# Fitting an antibody to a mixed charged and nonpolar surface

A site that mixes charged and nonpolar side chains poses a chemical problem: covering its greasy parts also strips water from nearby polar groups, which then need new partners. An antibody Fv faced that problem on the reverse transcriptase zinc-binding domain-containing protein from Paniceae.

Target sequence: MLLYSMSVQVGDGKQTLFWTDRWIEGRSIAEIAPCLLQAVGPRIRKKRTVYEGLQDRKWVKDITGALMVQVLLDYLNIWDKLEMITLDDVAPDRVKVGYHQRQSLNLNH

Starting design: VH: QVQLVQSGAEVKKPGASVKVSCKASGYTSTYITFHWVRQAPGQGLEWMGEIYFEDGKTNYNEKFNTRVTMTRDTSTSTVYMELSSLRSEDTAVYYCVLSVEKTLGSHDYYWGQGTTVTVSS VL: DIQLTQSPSFLSASVGDRVTITCSASTSILSVEWYQQKPGKAPKLLIYTLYRLASGVPSRFSGSGSGTEFTLTISSLQPEDFATYYCHQSFSDTDTFGQGTKLEIK

Computed backbone of the complex, before any changes:
Amino acid sequence: MLLYSMSVQVGDGKQTLFWTDRWIEGRSIAEIAPCLLQAVGPRIRKKRTVYEGLQDRKWVKDITGALMVQVLLDYLNIWDKLEMITLDDVAPDRVKVGYHQRQSLNLNH
Amino acid sequence: QVQLVQSGAEVKKPGASVKVSCKASGYTSTYITFHWVRQAPGQGLEWMGEIYFEDGKTNYNEKFNTRVTMTRDTSTSTVYMELSSLRSEDTAVYYCVLSVEKTLGSHDYYWGQGTTVTVSS
Amino acid sequence: DIQLTQSPSFLSASVGDRVTITCSASTSILSVEWYQQKPGKAPKLLIYTLYRLASGVPSRFSGSGSGTEFTLTISSLQPEDFATYYCHQSFSDTDTFGQGTKLEIK
Repeated sequence: MLLYSMSVQVGDGKQTLFWTDRWIEGRSIAEIAPCLLQAVGPRIRKKRTVYEGLQDRKWVKDITGALMVQVLLDYLNIWDKLEMITLDDVAPDRVKVGYHQRQSLNLNH
Repeated sequence: QVQLVQSGAEVKKPGASVKVSCKASGYTSTYITFHWVRQAPGQGLEWMGEIYFEDGKTNYNEKFNTRVTMTRDTSTSTVYMELSSLRSEDTAVYYCVLSVEKTLGSHDYYWGQGTTVTVSS
Repeated sequence: DIQLTQSPSFLSASVGDRVTITCSASTSILSVEWYQQKPGKAPKLLIYTLYRLASGVPSRFSGSGSGTEFTLTISSLQPEDFATYYCHQSFSDTDTFGQGTKLEIK
């Protein structure tokens, strides 16, 4: 049986959702920083593009919930991962599909 | 698979209240929101409001703010919409809509079968 | 509130035609969702945020647009596509729908 994952290779960031798409090294913020995501309003999560979120770090202003310890740790982790990201203004975002075979229970390999 | 099952049709007199239920099953996301949308006969779609299932917070369309109440029961995965002070123009099909955020970056919307509410004297 | 105005309100077309329905927003927004509704049935999502095709929707449906103008295109109309179509937004705190476009058989 094939398992698959869908991720986004970000170009200009205008067709990728910041909070919910898998755009950070094949992972989403929900996977990297689940406590941080809970401090972001659901309507913002549905609409914030990567382009918008990175402009003057608007993603930081999306965080409106209480900054408990784990939320703060998630915030710093995301800050670090985003610091080195540069958008390509002339390239469109591209969806990537990775197919994975489930590893056999036979361990003879 | 996600399923939404709404309560049955209601016939009400002006001034009464109606409470429509919506039971959800088969969803796996942490972040779900229920919406209520109504459609009068021959008319378009009208959003009434939403309820965030985890904390029960609501956001109502200002048009209905004084007459609508949305609640949820987490133990049964059920949400409720109560509309009070019914008028004939409240005659409509009322839809429950589940918004699911998925880890694959998609947003899914699932609609219930609709509940017909008829308000007549 | 963000008002959505669809055009045309009614459209008559034949099987195989290319059909375009437009949605104008009262203020600039990123995208709209598109729904299909057949009589007696709940609406069905076709195109969601950022012009993404919903699961199980044929590739003849596509969305496009930016700013205040958005389009739904059906590249080759099929008999099952005769329905009413609605655009929808949730950028403001109040969701709104366009008034609908009824697509009829010619």

All structures and binding effects described here were predicted by computation, and none was measured. HC and LC denote the antibody's heavy and light chains, each numbered sequentially. Every mutant was made from the best design so far.

## 1. HC T28K

Binding to the target was assessed for HC T28K, and the mutant was predicted to bind less strongly than the starting design. The mutation put a long, positive side chain in place of a small polar one in CDR-H1. Neither antibody could be placed reliably on the target, so contacts offered no explanation. Threonine stayed.

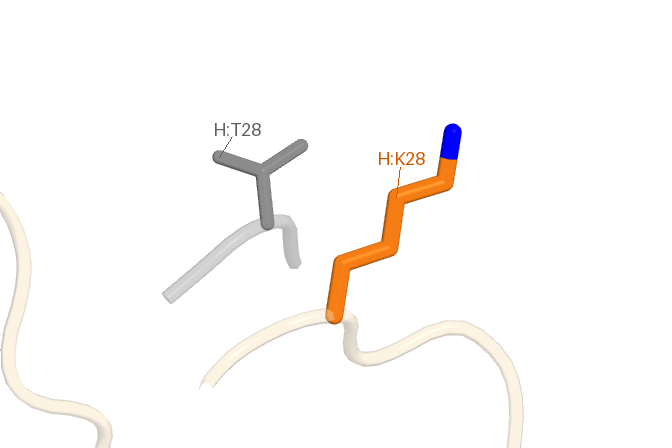
HC T28K, with the old side chain gray and the new one orange; target residues, blue in close-ups, were too distant to draw. The close-ups each come from a single predicted structure, whose polar contacts are dashed; the text goes by what most predictions agree on, which may be fewer bonds.

## 2. HC H107N/Y109G with LC Y51G

Compared with the starting design, HC H107N/Y109G with LC Y51G was predicted to bind better, and all three mutations were carried forward. The antibody now had a defined pose, although none of the new residues touched the target consistently. Removing bulky rings from CDR-H3 and CDR-L2 may have let neighboring residues approach, but no single mutation could be credited.

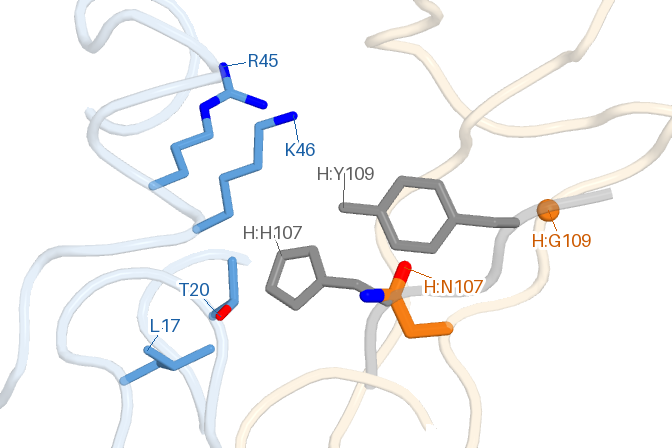
HC H107N/Y109G with target Leu17, Thr20, Arg45 and Lys46.

## 3. HC T103K/G105L with LC R52L

HC T103K/G105L with LC R52L marked a large regression in predicted binding and was dropped. Beforehand, HC Thr103 had rested against target Arg22, and HC Gly105 had grazed target Met6. LC Arg52 had formed a salt bridge with target Asp21 and a hydrogen bond to the backbone of target Gln15.

The mutant had no dependable pose. Leucine could supply neither of arginine's polar interactions, though the larger CDR-H3 side chains may also have crowded the interface.

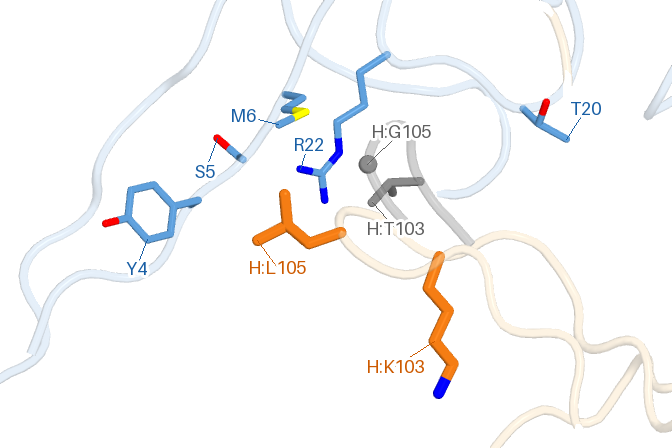
HC T103K/G105L laid onto the earlier pose, with target Met6, Thr20 and Arg22.

## 4. HC N59S with LC D95N

Here HC N59S with LC D95N sharply lowered predicted binding, and neither mutation was kept. HC Asn59 had only brushed target Arg43, whereas LC Asp95 in CDR-L3 had formed a salt bridge with it. The mutant's placement was uncertain. Asparagine preserved aspartate's shape without its charge, making the lost ion pair a plausible cause, though it was not tested separately.

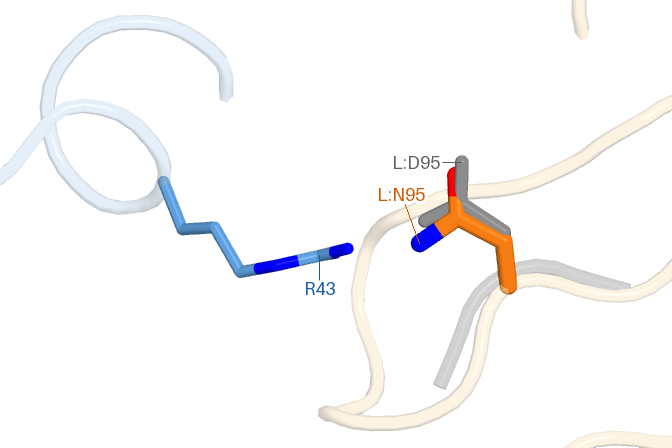
LC D95N laid onto the earlier pose, with target Arg43.

## 5. HC L104I

When assessed against the target, HC L104I was predicted to bind about as strongly as the best design so far. Leucine at this CDR-H3 position had packed against target Met6. Isoleucine kept that contact, reached target Val95 and hydrogen-bonded through its backbone to target Asp21. The backbone of LC Ser90 also gained a bond to target Lys47. These additions brought no clear benefit, suggesting that either aliphatic shape served, and leucine remained.

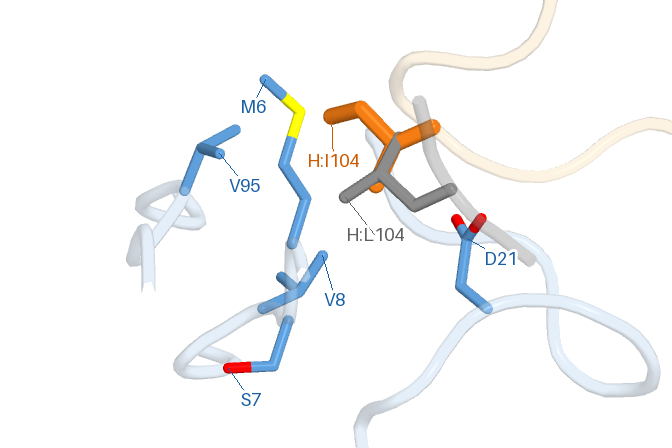
HC L104I with target Met6, Asp21 and Val95.

## 6. HC Y52Q

Set against the best design so far, HC Y52Q came out far worse in predicted binding. HC Tyr52 in CDR-H2 had lain against target Pro42, and with glutamine no reliable pose emerged. The flat aromatic face probably suited the proline ring in a way that a flexible amide could not. Tyrosine was retained.

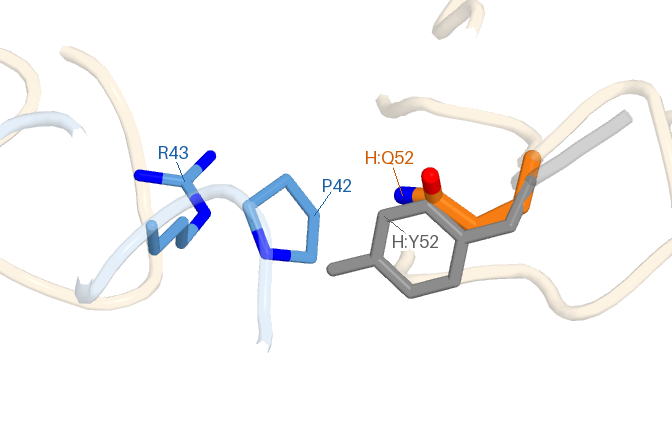
HC Y52Q with target Pro42 and Arg43.

## 7. LC L50T

LC L50T was a step back in computed binding and was discarded. LC Leu50 in CDR-L2 had packed against target Gln15 and Leu17, while the mutant could not be positioned with confidence. Shorter and more polar, threonine probably covered this patch less well.

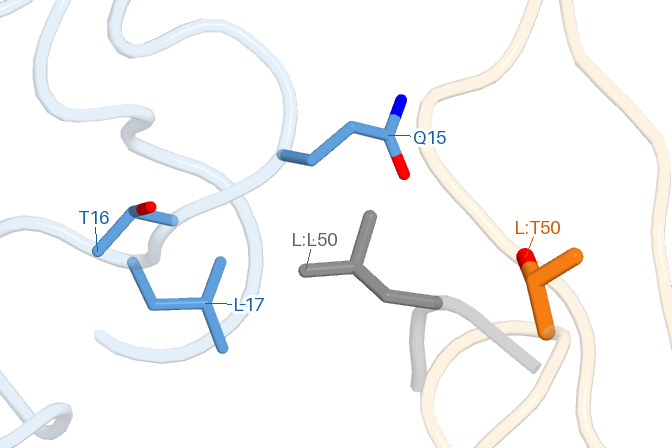
LC L50T laid onto the earlier pose, with target Gln15, Thr16 and Leu17.

## 8. HC T33R with LC D93V

Here HC T33R with LC D93V greatly reduced predicted binding, and the pair was set aside. HC Thr33 had lightly touched target Pro42, as LC Asp93 had target Arg43, and the mutant lacked a settled pose. Such faint contacts explained little by themselves. Adding a positive charge and removing a negative one may have been unfavorable beside this basic target helix.

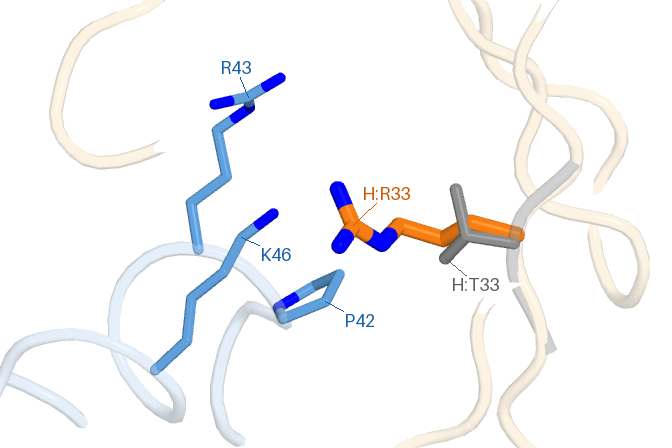
HC T33R laid onto the earlier pose, with target Pro42, Arg43 and Lys46.

## 9. HC Y31L with LC L50F

Binding was assessed for HC Y31L with LC L50F, and the mutant was predicted to bind more strongly than the best design so far. Both mutations were adopted. In CDR-H1, HC Tyr31 had contacted target Pro42 and Arg45, whereas leucine found a nonpolar partner in target Leu37.

LC Phe50 kept the packing against target Gln15 and Leu17, although LC Thr49 lost its contact with the latter. The new leucine pairing, the broader aromatic surface or both could have accounted for the gain.

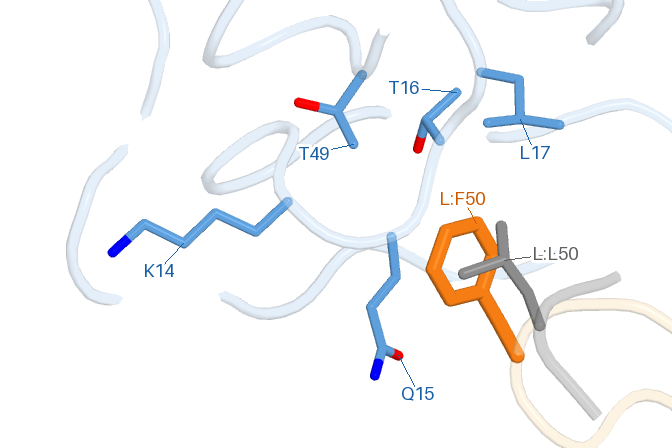
LC L50F with target Gln15, Thr16 and Leu17.

## 10. LC S90D

Relative to the best design so far, LC S90D gave better predicted binding and was carried forward. Aspartate preserved the hydrogen bond from this CDR-L3 residue's backbone to target Arg43 and added a salt bridge with target Lys46. Elsewhere, the backbone of HC Lys102 bonded to target Thr20, and LC Thr49 regained target Leu17. Placing a carboxylate beside the basic helix was the likeliest source of the improvement.

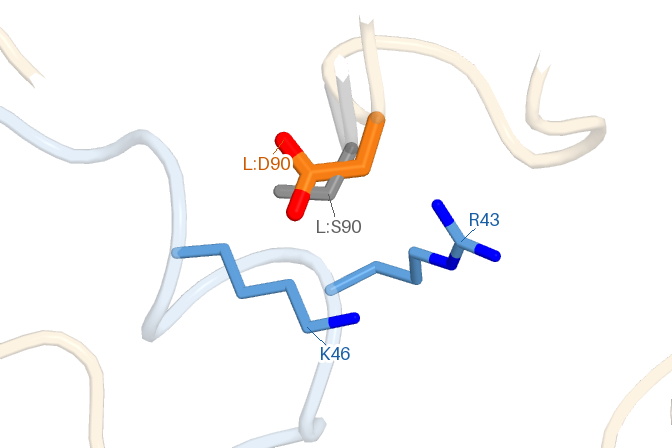
LC S90D with target Arg43 and Lys46.

## 11. LC F50H

LC F50H was a severe regression in modelled binding, so phenylalanine stayed. LC Phe50 had covered target Gln15, Thr16 and Leu17, but histidine only skimmed Gln15 and Leu17. HC Leu31 also lost target Leu37, and HC Lys102 lost its bond to target Thr20. The smaller, more polar ring apparently could not provide the same packing.

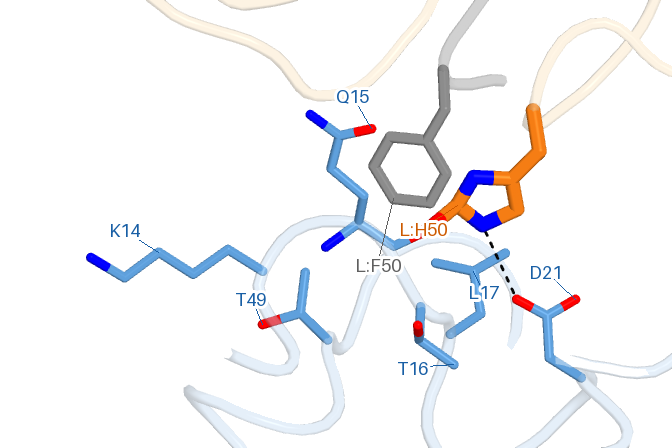
LC F50H with target Gln15, Thr16, Leu17 and Asp21.

## 12. HC E101I with LC F50A/R52F

Here HC E101I with LC F50A/R52F cut predicted binding steeply and was rejected. HC Glu101 had made no consistent target contact at this stage. LC Phe50, however, had spanned target Gln15 to Leu17, and LC Arg52 had held target Asp21 and the Gln15 backbone. No trustworthy pose remained. Stripping CDR-L2 of both packing and charge probably mattered, though the three effects could not be separated.

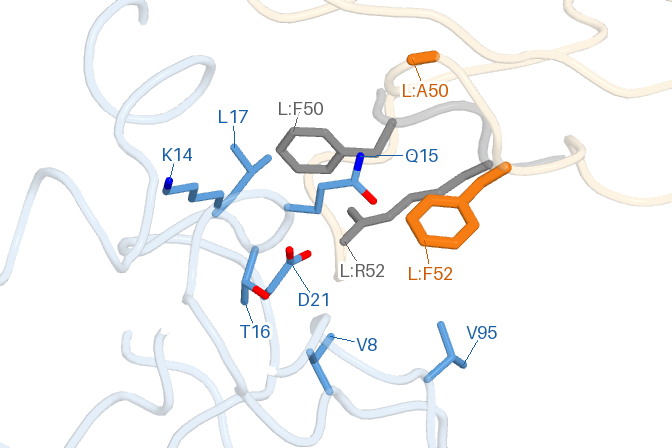
LC F50A/R52F laid onto the earlier pose, with target Gln15, Thr16, Leu17 and Asp21.

## 13. LC F91M

On assessment, LC F91M was predicted to bind the target more strongly than the best design so far, and it was kept. Both side chains at this CDR-L3 position packed against target Lys47. Neighboring LC Asp90 gained packing against target Lys46, while LC Thr49 again lost target Leu17. Flexible methionine may have followed the lysine's hydrocarbon stem more easily and let the loop settle.

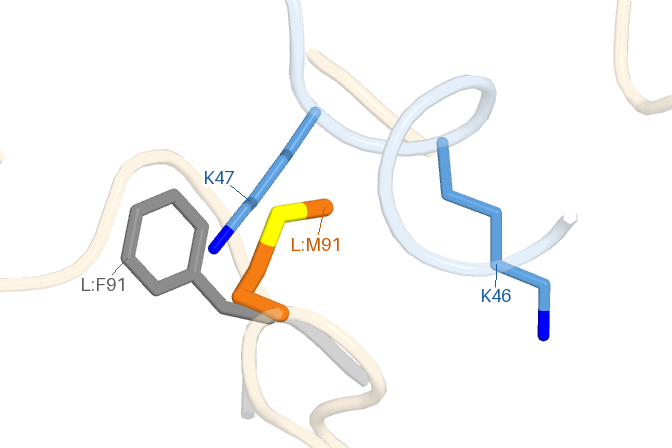
LC F91M with target Lys46 and Lys47.

## 14. LC F50Y

Compared with the best design so far, LC F50Y was predicted to bind far worse and was not retained. Tyrosine still packed against target Gln15 but gave up Thr16 and Leu17, and LC Arg52 lost its bond to the target Gln15 backbone. The only addition was a hydroxyl group, which perhaps lacked room or a polar partner and so displaced the ring.

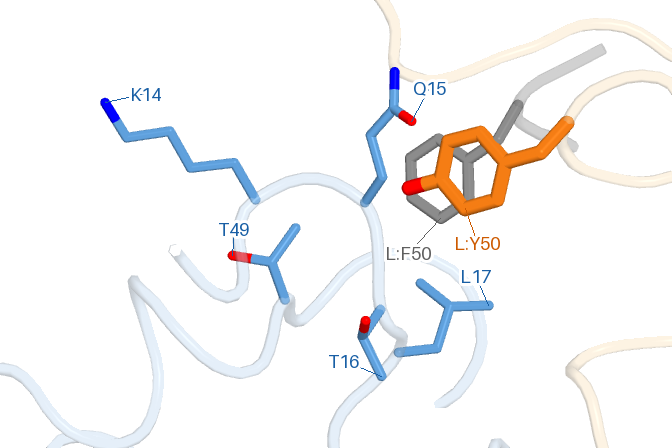
LC F50Y with target Lys14, Gln15, Thr16 and Leu17.

## 15. HC T103S with LC D93N

HC T103S with LC D93N brought essentially no change in predicted binding, and the best design so far stood. HC Ser103 still packed against target Thr20 but lacked threonine's hydrogen bond to that residue's backbone. LC Asn93 grazed target Arg43 just as aspartate had, and HC Lys102 gained packing against target Lys46. Neither the lost bond nor the lost charge seemed essential, although opposing effects could have cancelled.

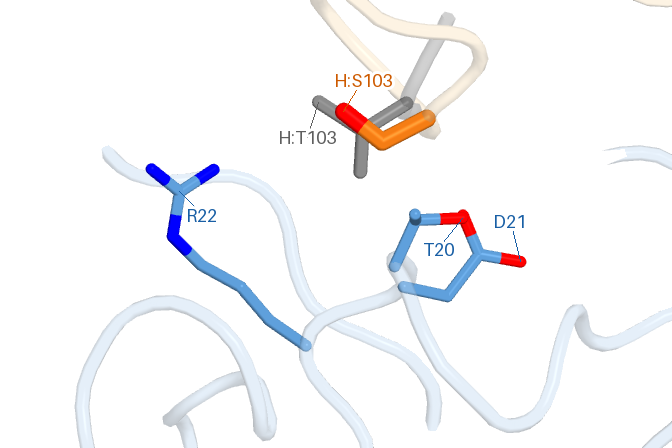
HC T103S with target Thr20, Asp21 and Arg22.

## 16. HC L31Q with LC R52Q

Here HC L31Q with LC R52Q greatly weakened computed binding, and both mutations were dropped. HC Leu31 had packed against target Leu37 and Gln38, while LC Arg52 had engaged target Asp21 and the Gln15 backbone. The mutant's pose was unresolved. Glutamine was plausibly too polar for the first role and lacked the charge for the second, and either loss could have dominated.

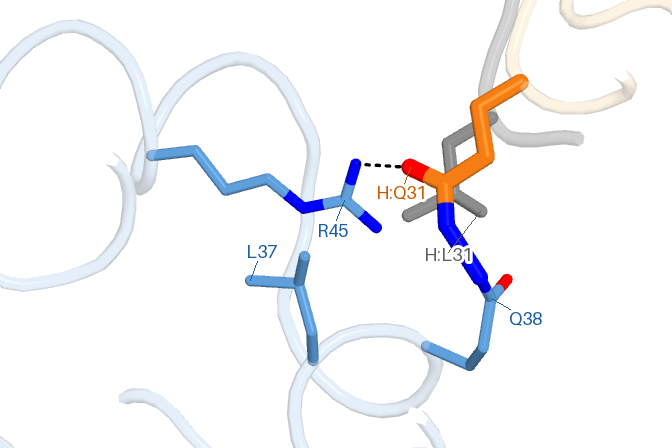
HC L31Q with target Leu37, Gln38 and Arg45.

## 17. HC L31M/L104F with LC D90T

Binding was assessed for HC L31M/L104F with LC D90T, and the mutant was predicted to bind far less strongly than the best design so far. It was discarded. The pose shifted, with HC Met31 meeting target Lys46 instead of Leu37 and Gln38. HC Phe104 kept target Val95 but traded Met6 and the bond to Asp21 for target Val8, Gln15, Asp93 and Arg94. LC Thr90 retained its backbone bond to target Arg43 and touched Lys47, but the salt bridge with Lys46 was gone.

HC Ile32 and Thr33 gained hydrogen bonds to target Lys46, and HC Tyr52 reached target Arg43. Meanwhile, LC Leu30 left target Lys47 and Thr49, and LC Phe50 left target Gln15. The new HC contacts apparently could not repay the disruption elsewhere.

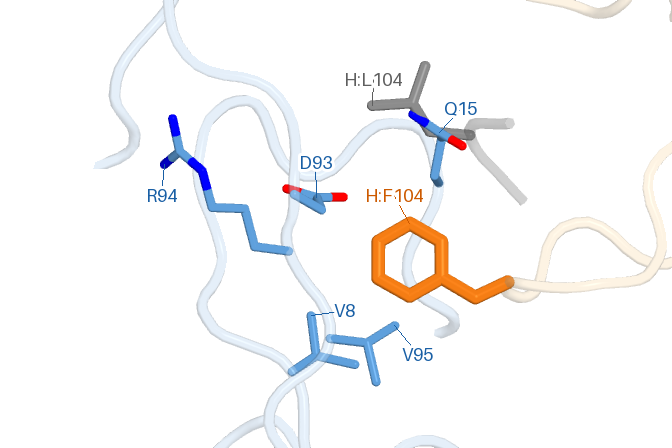
HC L104F, with the earlier binder laid onto the new pose, beside target Val8, Gln15, Asp93, Arg94 and Val95.

## The resulting design and what the target favored

The best design overall was mutant 13, carrying HC Y31L/H107N/Y109G and LC L50F/Y51G/S90D/F91M. It was predicted to bind far better than the starting design, with a confidently modelled interface.

Final design: VH: QVQLVQSGAEVKKPGASVKVSCKASGYTSTLITFHWVRQAPGQGLEWMGEIYFEDGKTNYNEKFNTRVTMTRDTSTSTVYMELSSLRSEDTAVYYCVLSVEKTLGSNDGYWGQGTTVTVSS VL: DIQLTQSPSFLSASVGDRVTITCSASTSILSVEWYQQKPGKAPKLLIYTFGRLASGVPSRFSGSGSGTEFTLTISSLQPEDFATYYCHQDMSDTDTFGQGTKLEIK

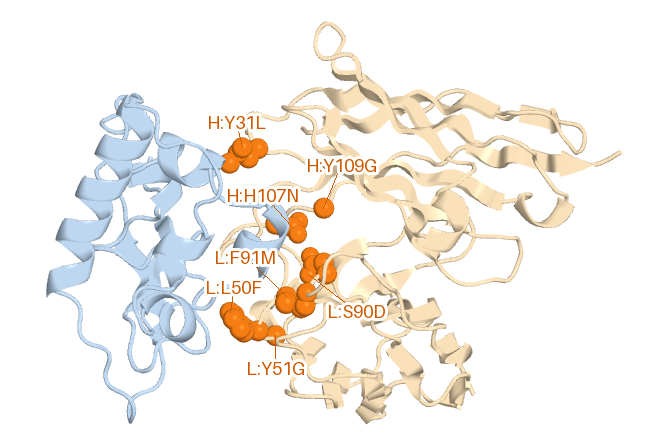
The whole final complex, with the target pale blue, the binder pale orange and side chains differing from the start as orange spheres.

The predictions favored charges matched locally to the target. Along its basic helix, HC Glu50 and LC Asp95 paired with target Arg43, and LC Asp90 with target Lys46. The backbones of LC Asp90 and Ser92 also held that arginine. At target Asp21 the preferred partner was positive, LC Arg52, and every mutant replacing it fared far worse, though always alongside other mutations.

They also favored closely fitted nonpolar surfaces: LC Phe50 across target Gln15 to Leu17, HC Tyr52 on target Pro42, and LC Met91 with LC Leu30 on target Lys47. HC Leu31 covered target Leu37 and Gln38, and either leucine or isoleucine at HC position 104 suited target Met6 and Val95. HC Glu101 and Thr103 rested on target Thr20, while smaller residues at HC positions 107 and 109 and LC position 51 helped as a group.

The changes to avoid, according to these predictions, were a smaller or more polar residue at LC position 50, loss of the ring at HC position 52, and combinations that removed salt bridges or added positive charge beside the target's basic helix.